Side-chain requirements of a minibinder against ribosomal protein bL21

A site built largely from β-strands poses a mixed chemical problem: a binder must cover hydrophobic side chains while accommodating the charges and polar groups among them. The target here, bL21, a protein of the bacterial large ribosomal subunit, presented such a surface. All structures and outcomes below were predicted computationally, and none was verified experimentally.

Target sequence: MYAVVETGGKQYRVAPGQKVRVDRLEGELGSEVTLDHVLVVVDDNHNLTAGNPTVAGAVVSARIVEQHRERKVLVFKYAKRKRRRVKTGSRHYYTTLHIGEIRN

Starting binder sequence: GYKKDKYNDAKIWYEIAQDEKEVFYKKAGNSKKPKEIKEQFKKFDEKFNKIMEKEEEEEEEEEVKEEAKELKKLLIKIVKAIKKFVSQ

Modelled complex:
């Protein structure tokens, strides 16, 4: 059983007991968060429930286990037929979630 | 990096599709009926590869997100077809 959730403008595949790195969320270590933008839920029989765009009533519980910084590598816009350039980016912050329950 | 984050959603649906493909091939074995489903997975992979092979410019993030939504729609269609096949 797993779900795809959307948070911080990105989508993530999550399953119970999994640790998932997401873009920074507010909260202290050990606090619980609820992910309520659930796009799909796939059960153990591969039955897929899809939302339009979210599955009504579906939520994923999680606990913050890490608040961390990661250096971001920003690749400059580059065209094979035009020119080649590389652009470096800024710091990237992330949160590690320990996934609890998927309620559908 | 940043370019990876831009393609995050498309990569999620691709990974799910590969897992569903593996399960499907284990169940289908040598059955003749799965040919359409195999073609749909091939079409999915081709669409994903086109999204990832765009090297000319960094497409707008919203355009890449719309392409990822098209991958999601295609995957849902494939999974529904698999479910119909298995339930026969």
């Amino acid at each position: 059983m797993y779900a795809v959730v959307e948070t911080g403008g990105k989508q993530y595949r999550v399953a119970p007991g999994q640790k998932v790195r997401v873009d920074r969320l507010e909260g202290e270590l050990g606090s619980e968060v609820t992910l309520d933008h659930v796009l799909v839920v796939v059960d153990d029989n591969h039955n897929l429930t899809a939302g339009n765009p979210t599955v009504a009533g579906a939520v994923v519980s999680a606990r913050i286990v890490e608040q961390h910084r990661e250096r971001k590598v920003l690749v400059f816009k580059y065209a094979k037929r035009k020119r080649r350039r590389v652009k470096t980016g800024s710091r990237h912050y992330y949160t590690t979630l320990h996934i609890g329950e998927i309620r559908n | 990096g940043y370019k990876k984050d831009k393609y995050n959603d498309a990569k999620i649906w691709y990974e799910i599709a590969q897992d569903e493909k593996e399960v499907f091939y284990k169940k289908a074995g040598n059955s003749k009926k799965p040919k359409e489903i195999k073609e749909q997975f091939k079409k999915f992979d081709e669409k994903f590869n086109k999204i990832m092979e765009k090297e000319e410019e960094e497409e707008e993030e919203e355009e890449v997100k719309e392409e990822a939504k098209e991958l999601k729609k295609l995957l849902i269609k494939i999974v529904k077809a698999i479910k119909k096949f298995v339930s026969q």

The 88-residue binder initially laid helix 1 against target Y2, V4, Q11, Y12, R13, V40 and H46, while helix 3 reached target G9, N47, L48 and A50. Each variant was made from, and compared with, the best design so far, called the parent. Mutations always refer to the binder.

1. Mutating E to K at position 57, E to R at position 58 and K to H at position 65 made the modelled interaction far weaker, leaving no reliable binding pose. Neither glutamate had held a steady contact, whereas binder K65, in helix 3, had hydrogen-bonded to the backbone of target G9. Losing that bond or reversing two charges could have been responsible.

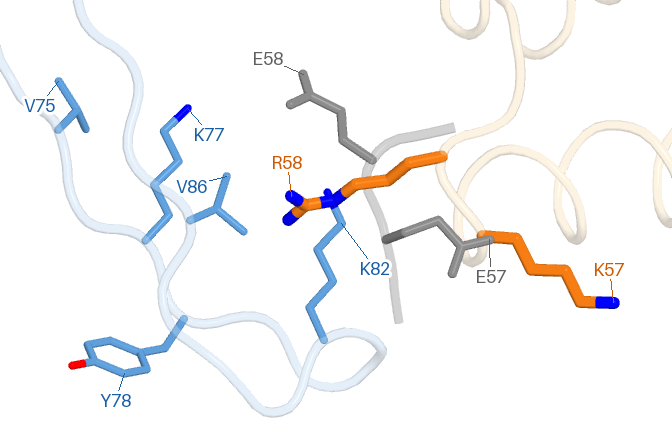
E to K at position 57 and E to R at position 58 (old side chains gray, new orange), with target V75, K77, Y78, K82 and V86 in blue. Dashes in these pictures mark polar contacts in a single prediction; only those that persist from model to model count as bonds in the text.

2. With I to Y at position 16 and K to N at position 72, the predicted interaction weakened greatly, and the binder could not be placed with confidence. Binder I16 had rested against target Y2 and R13, while K72 had only grazed the target. Tyrosine may have been too bulky for this helix 1 position, although its effect was not isolated.

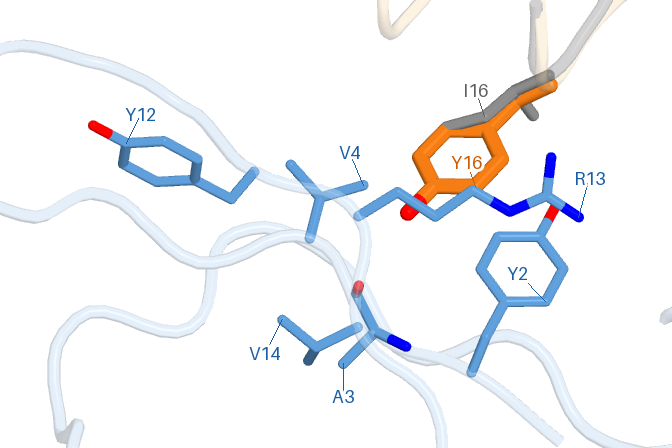
I to Y at position 16, overlaid on the parent's pose, with target Y2, V4, Y12 and R13.

3. Combining D to N at position 5, D to M at position 9 and F to L at position 85 gave a much weaker modelled interaction and no dependable pose. Binder D5 had formed a salt bridge with target K10, and binder D9 a hydrogen bond to the backbone of target Q11. Asparagine lacks the charge for the first, and methionine is poorly suited to the second. F85 had made no steady contact.

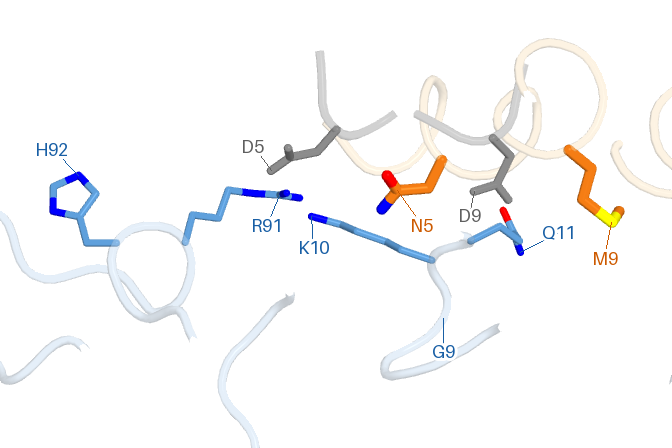
D to N at position 5 and D to M at position 9, with target G9, K10 and Q11.

4. The mutations E to I at position 56 and K to R at position 72 strengthened the modelled interaction, and this variant became the parent. Loop position 56 made no steady contact before or after. In helix 3, arginine replaced the lysine's glancing contacts with hydrogen bonds to the backbone of target L39, G51 and P53. A guanidinium group can donate to several carbonyls at once, making it the likelier contributor.

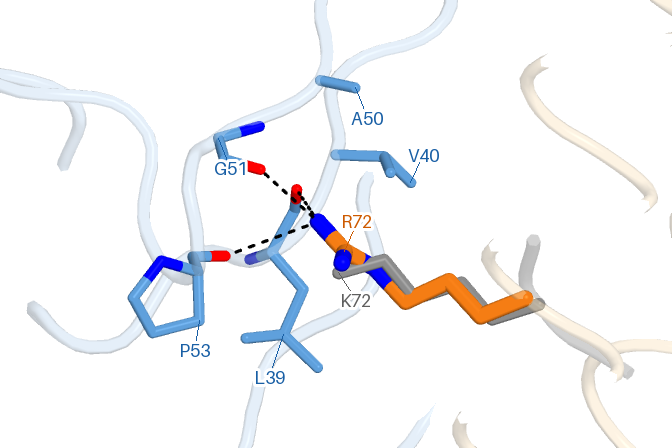
K to R at position 72, with target L39, V40, A50, G51 and P53.

5. Changing G to S at position 1 left the predicted interaction essentially unchanged, so the parent was retained. The terminal glycine had only brushed target K10 and D23, and serine found no lasting partner.

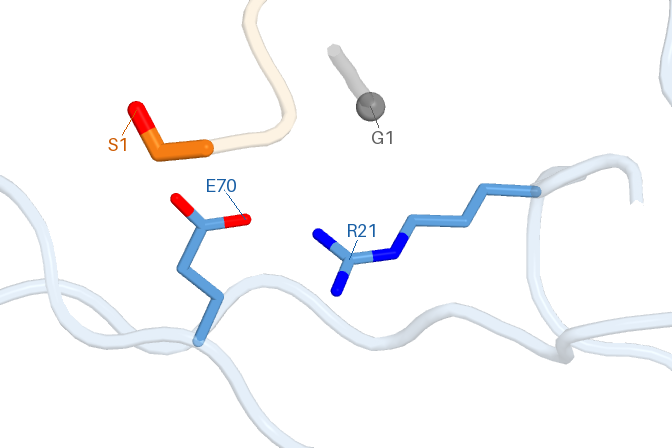
G to S at position 1, with the parent overlaid on the variant's pose and target R21 and E70 drawn.

6. A variant carrying G to E at position 1, I to M at position 12 and E to D at position 20 was predicted to bind about as well as the parent and was not kept. The pose shifted, and methionine added target Q11 and R13 to the isoleucine's contacts with V4 and Y12. The shorter binder D20 lost the hydrogen bond to target H46, while position 1 held no steady contact. Gains and losses may have cancelled.

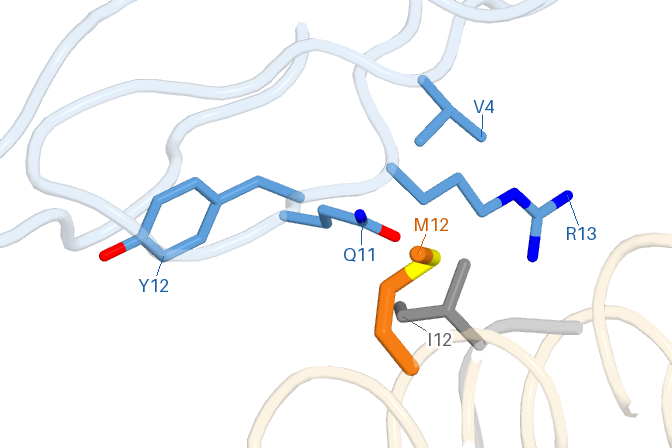
I to M at position 12, with target V4, Q11, Y12 and R13.

7. Together, E to W at position 15, K to L at position 65 and K to R at position 83 weakened the modelled interaction. Tryptophan found no steady partner, leucine could not keep the hydrogen bond to target G9, and binder D19 lost its salt bridge with target R13. A new bond from binder R83 to the backbone of target L48 apparently did not compensate.

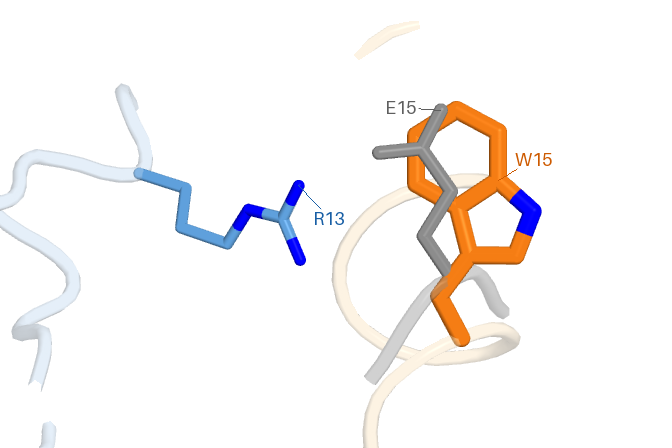
E to W at position 15, with target R13.

8. The single mutation W to E at position 13 produced a weaker predicted interaction. From helix 1, tryptophan had covered target V4 and V40 and hydrogen-bonded to target Q11, whereas glutamate scarcely reached Q11. Backbone bonds from binder D9 to target Q11 and from binder R72 to target L39 also disappeared. The indole probably suited this patch by combining a broad nonpolar face with a donor.

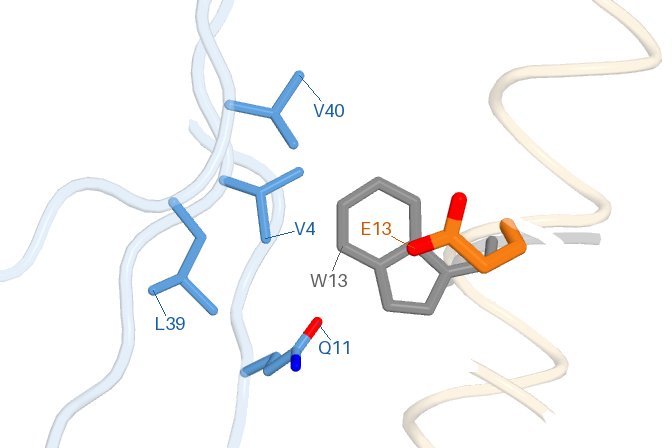
W to E at position 13, with target V4, Q11, L39 and V40.

9. After mutation of D to E at position 19, the modelled interaction grew stronger, and the change was carried forward. Both acids formed a salt bridge with target R13, so the extra methylene may have allowed a more comfortable geometry. Elsewhere, binder Y2 gained contact with target H92, binder I12 met target Q11, and binder D9 no longer lay near the like charge of target E6.

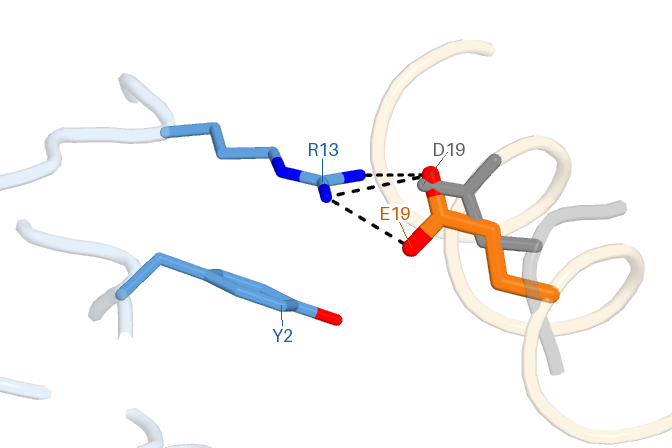
D to E at position 19, with target Y2 and R13.

10. Introducing I to V at position 16, V to N at position 23 and K to L at position 38 strengthened the predicted interaction and gave the next parent. Binder V16 preserved the packing against target Y2, and binder N23 kept its predecessor's contact with target H46 while adding a hydrogen bond. Binder E20 also gained a bond to target Y2. Position 38, in helix 2, remained without steady contact. The added polar bonds plausibly helped, but no mutation was tested alone.

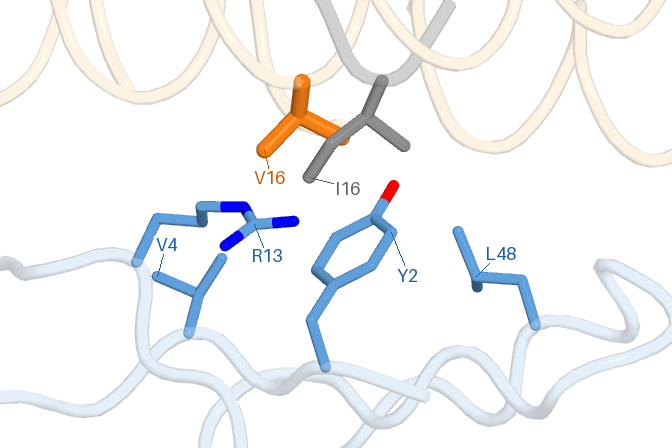
I to V at position 16, with target Y2, V4, R13 and L48.

11. Pairing Y to E at position 2 with D to L at position 9 sharply weakened the modelled interaction. Position 2 gave up only a marginal contact with target H92. Leucine still lay against target Q11 but could not hydrogen-bond to its backbone. The pose moved, and binder W13 and K65 lost their hydrogen bonds too, suggesting that the aspartate had helped align the binder.

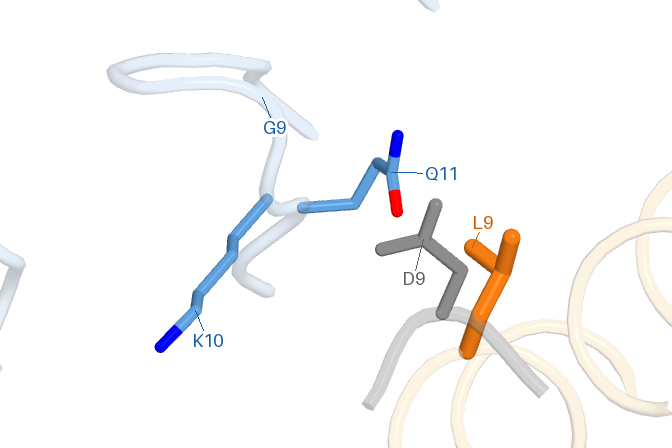
D to L at position 9, with target G9, K10 and Q11.

12. With K to E at position 65 and R to A at position 72, the computed interaction became far weaker. Helix 3 lost its bonds to the backbone of target G9, L39, G51 and P53, and the binder shifted. Neither new side chain can donate to a carbonyl, a deficit that probably outweighed a new salt bridge between binder E15 and target R13.

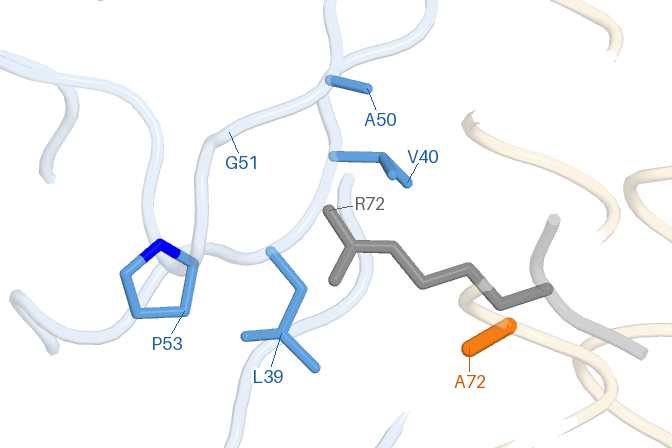
R to A at position 72, with target L39, V40, A50, G51 and P53.

13. Mutating K to D at position 3 weakened the modelled interaction. Neither residue at this loop position touched the target consistently, so the contacts offered no explanation.

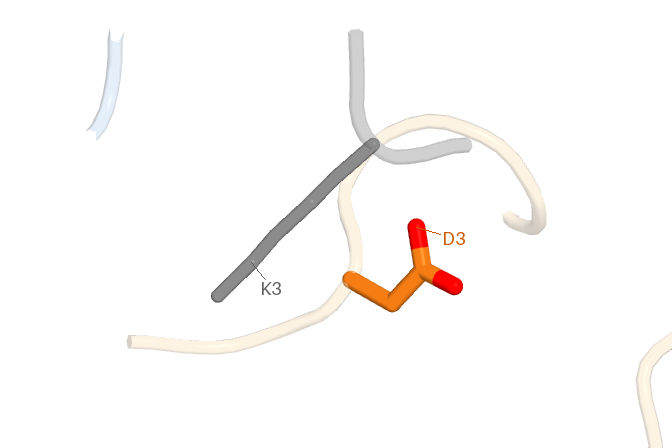
K to D at position 3, with the parent overlaid on the variant's pose and no target residue near enough to draw.

14. The mutation A to T at position 68 also led to a weaker predicted interaction. Neither residue held a target contact, but nearby binder K65 lost its bond to target G9, even as binder W13 gained contact with target L39. The β-branched threonine may have disturbed helix 3 locally.

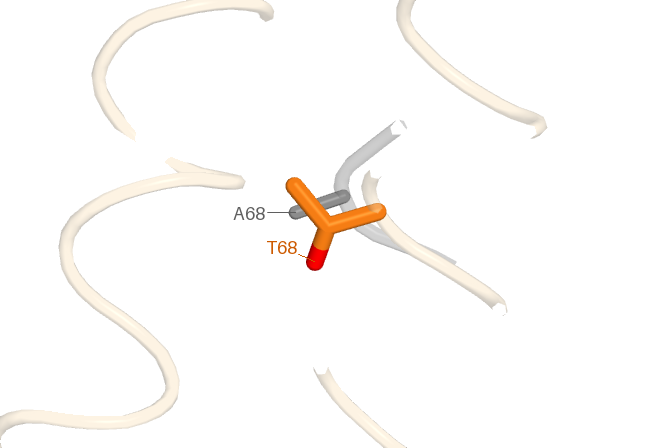
A to T at position 68, with no target residue near enough to draw.

15. The combination of D to A at position 9, E to A at position 55 and K to R at position 83 left the modelled interaction much weaker. Binder A9 lost the backbone bond to target Q11, binder R83 traded target N47 for the backbone of L48, and binder E20 lost its bonds to target Y2 and H46. Loop position 55 had no steady contact either way. The result again implicated position 9 without isolating it.

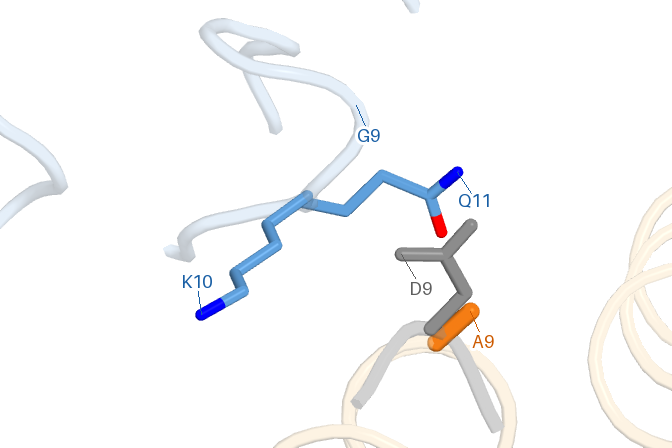
D to A at position 9, with target G9, K10 and Q11.

16. Two charge reversals, E to R at position 15 and E to K at position 20, weakened the predicted interaction. Binder R15 placed a positive charge beside target R13, probably causing repulsion. Binder K20 bonded to the backbone of target H46 in place of the glutamate's bonds to target Y2 and H46, and binder N23 lost its own bond to that histidine.

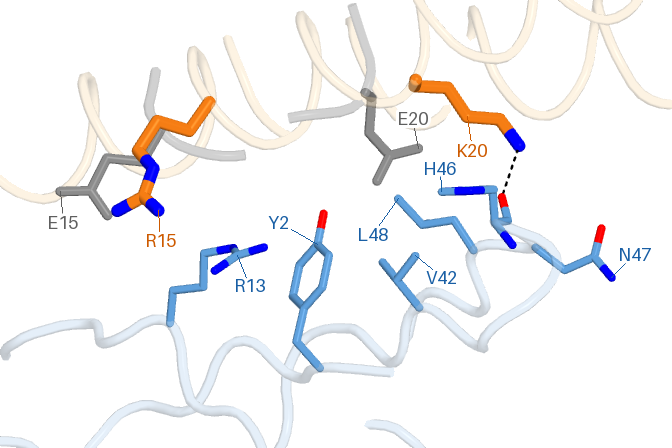
E to R at position 15 and E to K at position 20, with target Y2, R13, H46 and L48.

The best design was variant 10, which had a confidently predicted interface and a far stronger modelled interaction than the starting binder. It carried I to V at position 16, D to E at position 19, V to N at position 23, K to L at position 38, E to I at position 56 and K to R at position 72.

Final binder sequence: GYKKDKYNDAKIWYEVAQEEKENFYKKAGNSKKPKEILEQFKKFDEKFNKIMEKEIEEEEEEEVKEEAKELRKLLIKIVKAIKKFVSQ

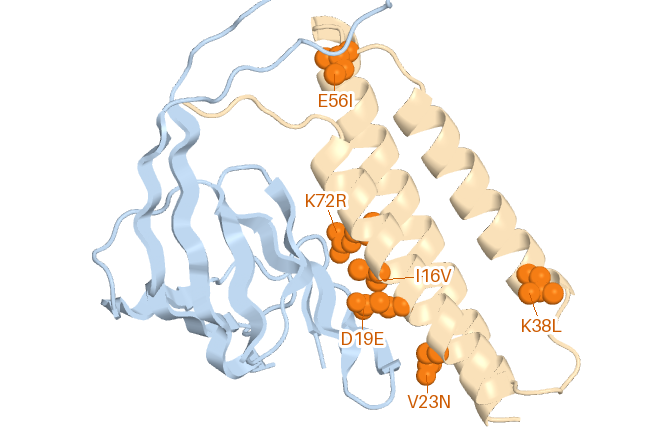
The final complex, with the target pale blue, the binder pale orange and side chains that differ from the start shown as orange spheres.

Overall, the predictions favored hydrophobic packing supported by precise polar contacts. On helix 1, this meant tryptophan at position 13 over target V4 and V40, flanked by aliphatic residues at 12 and 16. Glutamate was preferred to aspartate at 19, opposite target R13, while binder E20 and N23 supplied hydrogen bonds to target H46. On helix 3, binder I76 and V79 covered target L48, and binder K83 engaged target N47.

The predictions also favored side chains that bonded to the target's backbone: asparagine at 8 and aspartate at 9 for Q11, despite the nearby target E6, lysine at 65 for G9, and arginine at 72 for L39, G51 and P53. They disfavored glutamate at 13, aspartate at 3 and threonine at 68. On the less certain evidence of combined mutations, they also argued against nonpolar residues at 9, a bulky aromatic at 16, positive charges at 15 and 20, and removal of the long donors at 65 and 72.